User: The target is a metallopeptidase from Desulfurococcaceae.

Target sequence: MNRKRYFYDNNLEMLLKDVVNTLKDYFPNIKIDNVKVVVCRNCKSKALARIYMLPPVWRFVLGLEPMYVIEVIEKNFSLLTQSEKIKVFIHELLHIPKNFSGGLRPHGKYVNSYLVDKLYKEYVKRKACVT

Starting minibinder sequence: MYEKLIEELEKIAKEYYPDREVKAFIEQVDEDEIKVYLKVDGDKVYDLIAERIDGIWVGVGESNLSPEPISPIDIPEELIEELYNAIFLYLASQ

Predicted starting complex, target first:
């Protein structure tokens, strides 16, 4: 039986930072040091990635700022192209409230494929300008 | 099993949608995972996954790349915050 395991991936961490920096005006209040990336090996989830937030009570008791973990589901995410990986990170970042106040925005108005595609096109455009 | 939470979520959301049908739903995925969502006039306007990790309930958002329709019904950020606070207050009390 294969057990669920977490590990860090520096390339994915650097990719997330690149997305946030490139799209800074869409994510102006993200404290990037408070958003971590982990890879989950042997996860059962059918998602490509998941984003975790600490509940308000635990943040209060522990004296923590808002913090997030983006959990990449290795078996599903590893099959993606680089463009698809960037879109997944944009998707997860859209779950983070604009003011970095804590909590998660739902799918719908704030998190949807049309907005992800828009921001991805902007990301590509901006990367082409920054050689 | 989550009847009181469902009632609380519907009560909170009804304040924002007094002339619409508001329904909350909780799907028990397993012992340590529930999916919470809210429908207003049949349109899903809110979803959240709550997962228990080492005894602590945390909020989870999931992604996929599939397109899906966007409800025309707005959900204010204030309501989003009230809903997630109510969910985790309830789960912490269990």

Every structure and effect on binding discussed here comes from computation, not from experiment.

The first mutation is Gly61→Arg in binder strand 4, where the glycine shares a backbone hydrogen bond with target Ile51. What happens?

Reply: It is predicted to destabilize the complex, so the starting design remains the baseline. Arginine keeps the backbone bond and reaches target His95 and Leu104 through His107, but binder Asp47 loses its hydrogen bonds to that His107. The long side chain probably displaces a useful partner.

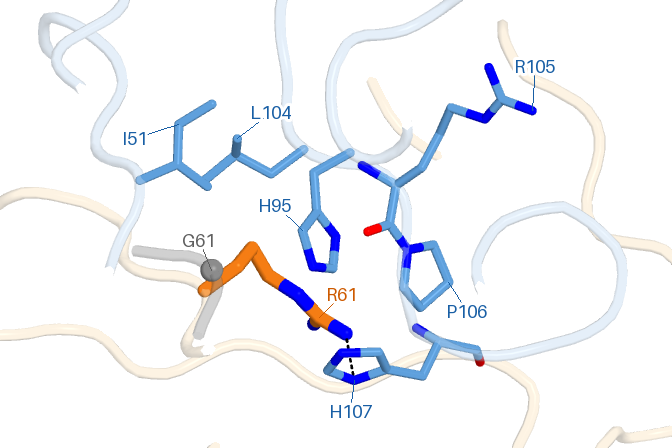
Gly61→Arg, with the old residue in gray, the new one in orange, and target residues including Ile51, His95 and His107 in blue. Dashes in these pictures mark polar contacts in a single prediction; the text goes by what most predictions agree on, which may be fewer bonds.

User: Also in strand 4, Val60 rests on target Arg50 and Tyr52, while Glu62 touches target Ala47 and forms a salt bridge with Arg50. What about Val60→Asp with Glu62→Gln?

Reply: Predicted affinity falls sharply, and both are dropped. This mutant cannot be placed reliably on the target, so its contacts are unknown. Losing a hydrophobic contact or the charge at position 62 could be responsible.

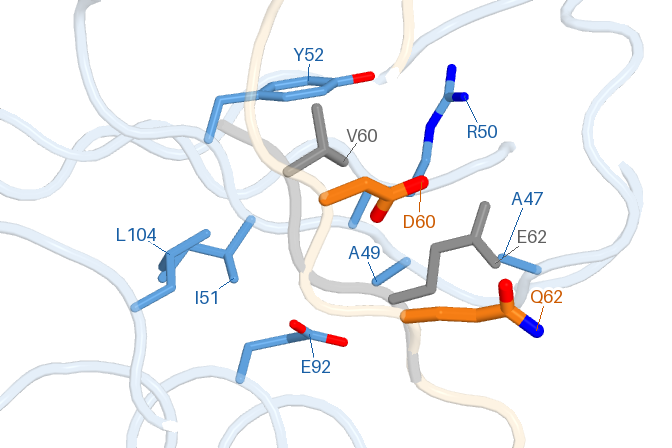
Val60→Asp and Glu62→Gln, with target residues including Ala47, Arg50 and Tyr52.

User: On the same strand, Val58 touches target Tyr52 and Gly59 pairs with the backbone of target Met53. How does Val58→Ala with Gly59→Val fare?

Reply: The modelled interaction gets weaker, and the baseline stays. The binding geometry is again uncertain. Alanine may cover the tyrosine less well, or valine may crowd the paired backbones.

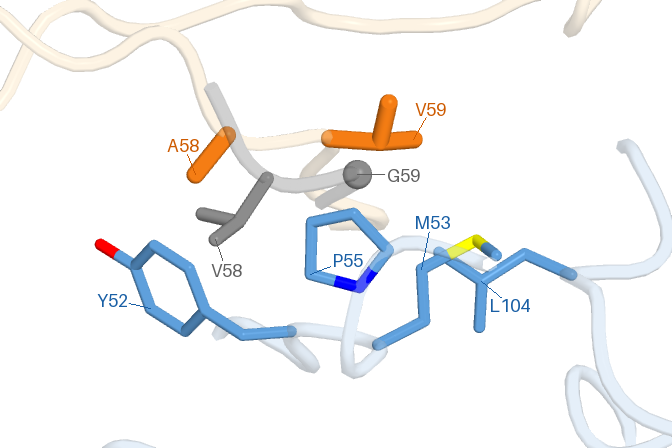
Val58→Ala and Gly59→Val, with target Tyr52, Met53, Pro55 and Leu104.

User: Leu48 in strand 3 lies against target Leu104. What does Leu48→Ile do?

Reply: Predicted affinity is essentially unchanged, so leucine stays. Isoleucine meets the same target leucine, suggesting that either hydrophobic shape serves.

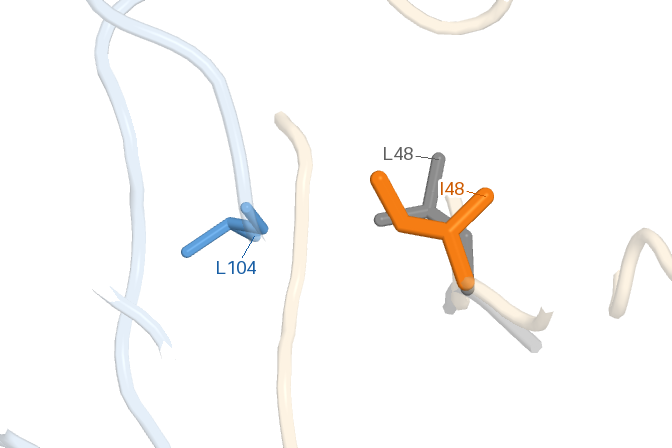
Leu48→Ile beside target Leu104.

User: Ile56 in strand 4 contacts target Trp58, and loop residue Glu68 grazes target His107, Ser113 and Tyr114. What about Ile56→Leu with Glu68→Lys?

Reply: The modelled interaction is about as strong as before, and neither is kept. Leucine still meets the tryptophan, while lysine only brushes target Ser113. With so little contact, the charge at position 68 may matter little.

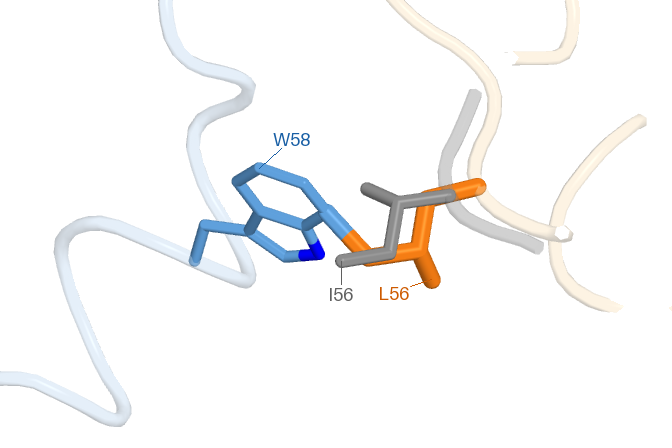
Ile56→Leu beside target Trp58.

User: Back at Gly61, with its backbone bond to target Ile51, what does Gly61→Ala do?

Reply: It is expected to enhance affinity greatly, and this mutant becomes the baseline. The backbone bond survives, and the added methyl group meets target His95. It likely fills a small gap without disturbing binder Asp47 as arginine does.

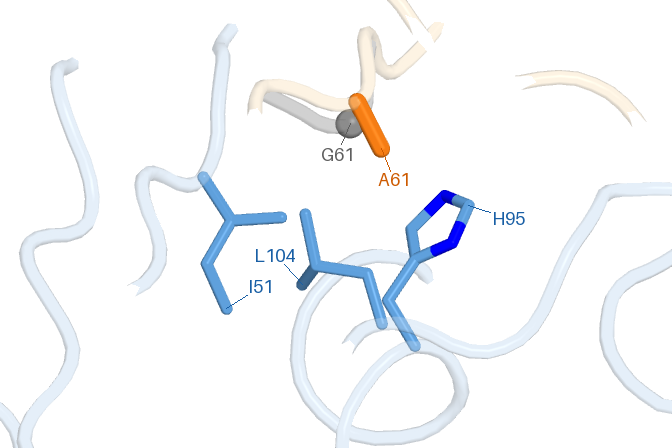
Gly61→Ala with target Ile51, His95 and Leu104.

User: Next comes Ile56→Val with Val60→Ile. The old residues contact target Trp58, and target Arg50 and Tyr52, respectively.

Reply: Predicted affinity falls, so neither is carried forward. Both new side chains keep the same partners, and the contacts do not explain the loss.

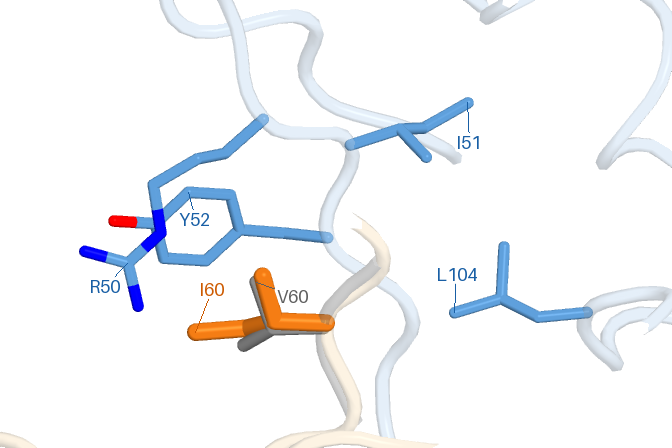
Val60→Ile with target Arg50, Ile51, Tyr52 and Leu104.

User: In binder helix 2, Tyr84 touches target Met53 and Pro56 and hydrogen-bonds to the backbone of target Gly103. Binder Phe88 also touches that methionine. What follows from Tyr84→Gly with Phe88→Val?

Reply: The pair is predicted to destabilize the complex and is set aside. Both replacements only skim target Met53. Removing the aromatic rings probably leaves this hydrophobic patch poorly covered, and glycine may also loosen the helix.

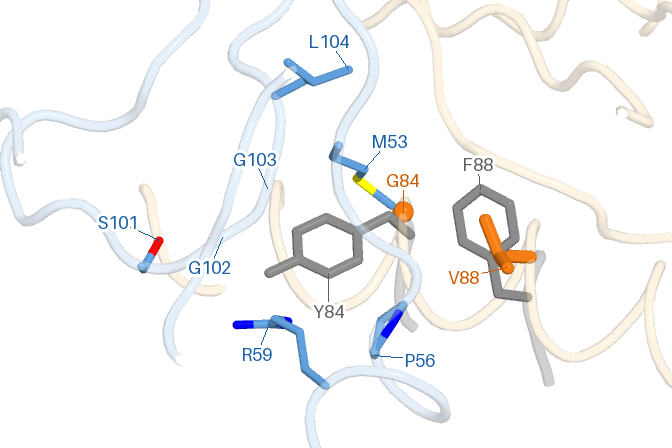
Tyr84→Gly and Phe88→Val, with target residues including Met53, Pro56 and Gly103.

User: Glu51 in strand 3 forms a salt bridge with target Arg50, while binder Glu68 lightly touches target His107 and Ser113. What about Glu51→Phe with Glu68→Asp?

Reply: Together they are expected to reduce affinity, so the baseline holds. Phenylalanine makes little contact, whereas aspartate meets target His107 and hydrogen-bonds to target His91 and Ser113. The lost salt bridge may outweigh those gains, though the effects cannot be separated.

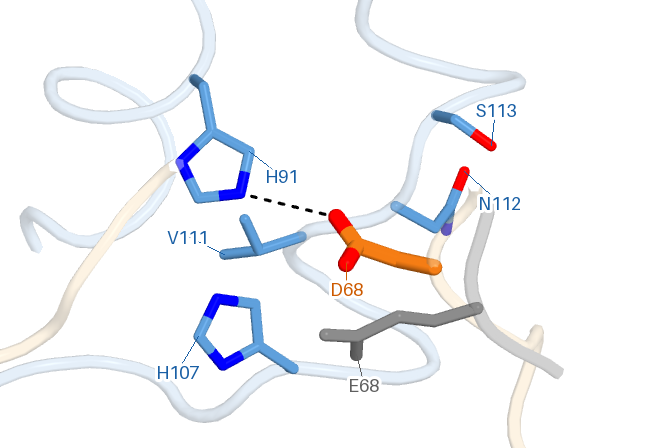
Glu68→Asp with target residues including His91, His107 and Ser113.

User: Ser63 in strand 4 pairs with the backbone of target Leu48 and Ala49 and sits against target His91 and Glu92. Loop residue Asn64 hardly reaches target Leu48 and His91. How does Ser63→Leu with Asn64→Leu do?

Reply: The modelled interaction gets weaker, and both are discarded. Binder Leu63 keeps the strand pairing and reaches target Val88 but loses the backbone hydrogen bond to target Glu92. Binder Leu64 meets target Ala47. Leucine may be too bulky for position 63.

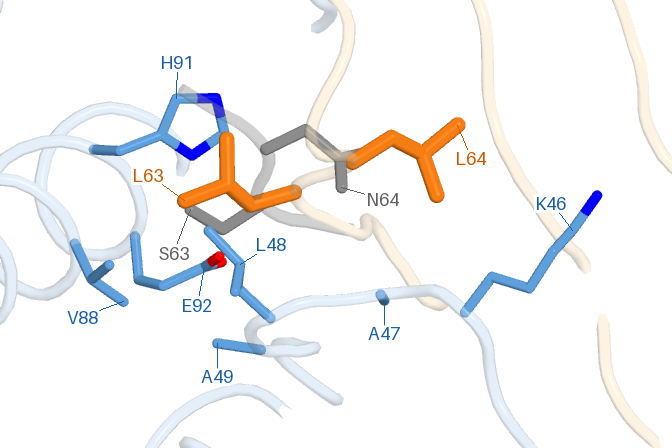
Ser63→Leu and Asn64→Leu, with target residues including Ala47, Val88, His91 and Glu92.

User: What about Ser63→Ala at that same site, together with Ile70→Pro, where the loop isoleucine touches target Asn112?

Reply: Predicted affinity rises, and both join the baseline. Alanine preserves the serine's backbone bonds, including that to target Glu92, and proline still touches target Asn112. Binder Glu68 and Ser71 gain backbone bonds to target Ser113 and Gly108, respectively, although binder Tyr84 lets go of target Gly103. Alanine may suit a tight space while proline steadies the loop, but neither is tested alone.

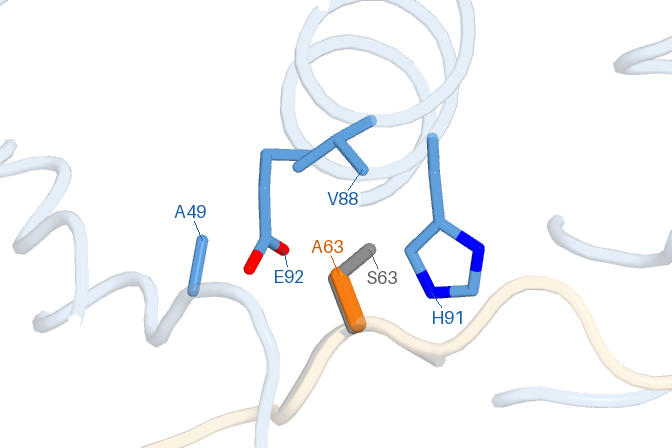
Ser63→Ala with target Ala49, Val88, His91 and Glu92.

User: Binder Asn64 still makes only glancing contact, and Tyr84 now rests on target Met53 and Pro56. What does Asn64→Phe with Tyr84→Gln do?

Reply: This combination is predicted to stabilize the complex and becomes the baseline. Phenylalanine lies against target Lys46 and Ala47. Glutamine keeps contact with target Met53 and hydrogen-bonds to the backbone of target Leu104. The gain could come from the added nonpolar contact, the new bond or both.

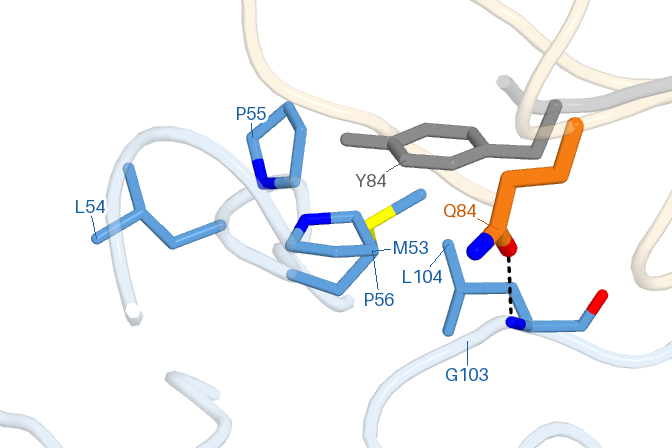
Tyr84→Gln with target residues including Met53, Pro56 and Leu104.

User: Binder Glu68 now pairs with the backbone of target Ser113. What happens with Glu68→Tyr?

Reply: Predicted affinity holds about level, and glutamate stays. Tyrosine keeps the backbone bond and adds contacts with target His91, His107 and Asn112, but binder Pro67 and Pro70 lose touch with target Ser113 and Tyr114. The gains and losses may cancel.

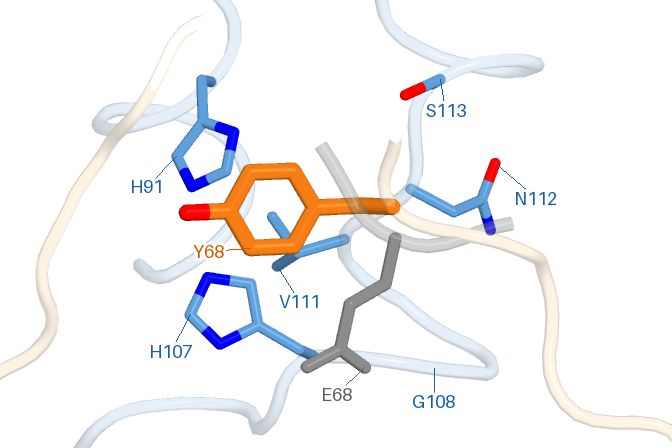
Glu68→Tyr with target residues including His91, His107, Asn112 and Ser113.

User: Next is Phe64→Ile with Gln84→Arg. The phenylalanine contacts target Lys46 and Ala47, and the glutamine target Met53 and Leu104.

Reply: These are expected to reduce affinity and are not adopted. Isoleucine merely grazes target Leu48, and arginine stays on target Met53 without the bond to Leu104. Binder Phe88 also loses its contacts. Giving up what Phe64 and Gln84 bring to the binder probably explains the decline.

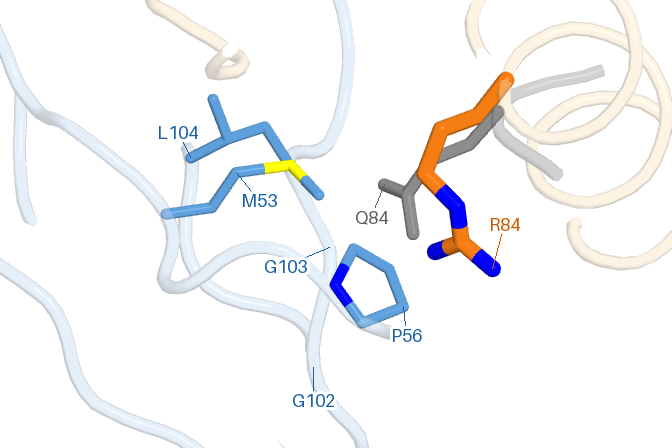
Gln84→Arg with target residues including Met53, Gly103 and Leu104.

User: Asp47 in strand 3 hydrogen-bonds to both the backbone and side chain of target His107. What about Asp47→Leu?

Reply: The modelled interaction gets much weaker, so aspartate stays. Leucine only brushes target Leu104 and Pro106, and the binder also loses its Glu33 salt bridge to target Arg50 and its Ser71 bond to target Gly108. A nonpolar side chain cannot replace aspartate's hydrogen bonds, which likely anchor this target loop.

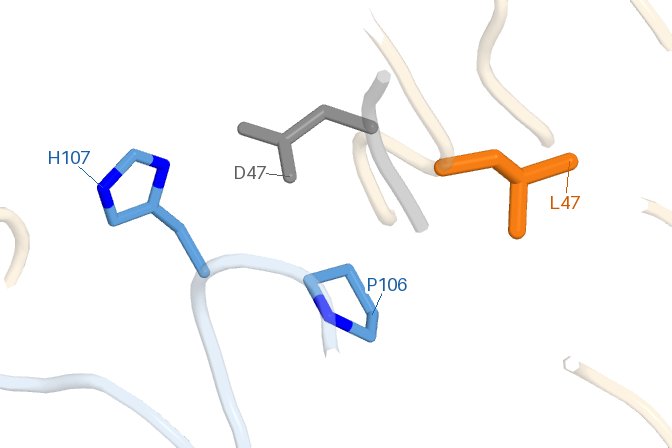
Asp47→Leu beside target Pro106 and His107.

User: Glu77 in helix 2 forms a salt bridge with target Arg105 and touches target Tyr110. What does Glu77→Arg do?

Reply: Little change in affinity is predicted, and the baseline stands. Arginine loses the salt bridge and scarcely reaches the tyrosine. That ion pair seems to contribute little, perhaps because water competes for the charges.

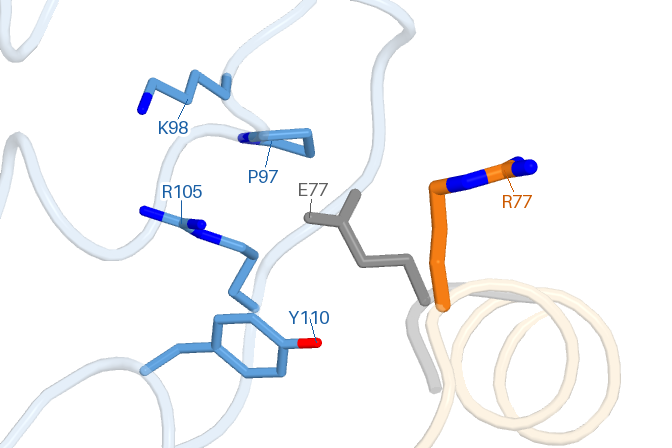
Glu77→Arg with target residues including Arg105 and Tyr110.

User: Which design is best overall?

Reply: It is the last baseline: MYEKLIEELEKIAKEYYPDREVKAFIEQVDEDEIKVYLKVDGDKVYDLIAERIDGIWVGVAEAFLSPEPPSPIDIPEELIEELQNAIFLYLASQ

It carries Gly61→Ala, Ser63→Ala, Asn64→Phe, Ile70→Pro and Tyr84→Gln. Its predicted affinity is far above that of the starting design, and its interface is modelled with confidence.

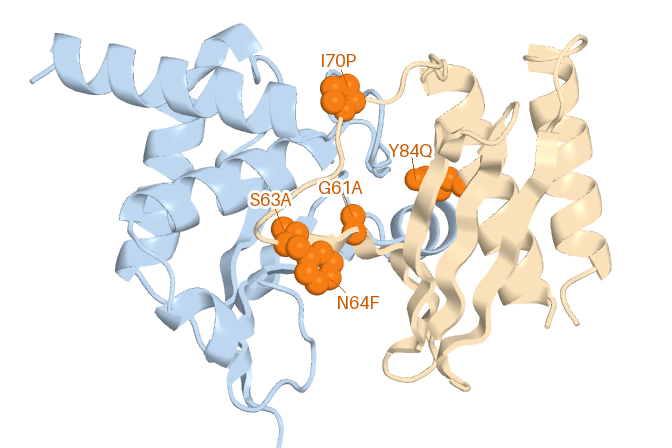
The final complex, with the target in pale blue, the binder in pale orange and side chains that differ from the start as orange spheres.

User: What does this target want from a binder?

Reply: The predictions favor a strand that pairs with the target backbone between Leu48 and Met53, through binder positions 59, 61 and 63. The clearest preferences, each isolated by a single mutation, are alanine at 61 against target His95 and aspartate at 47 bonding to target His107.

Paired mutations give less certain support for valines at 58 and 60 over target Tyr52, glycine at 59, and glutamates at 51 and 62 facing target Arg50. They also point to a small residue at 63, phenylalanine at 64, proline at 70, and glutamine at 84 with phenylalanine at 88 around target Met53.

Binder positions 48, 68 and 77 appear more tolerant. The predictions argue against a long side chain at 61 or a nonpolar one at 47, and more tentatively against bulk at 59 or 63, removing the charges facing target Arg50, or shrinking positions 84 and 88 together.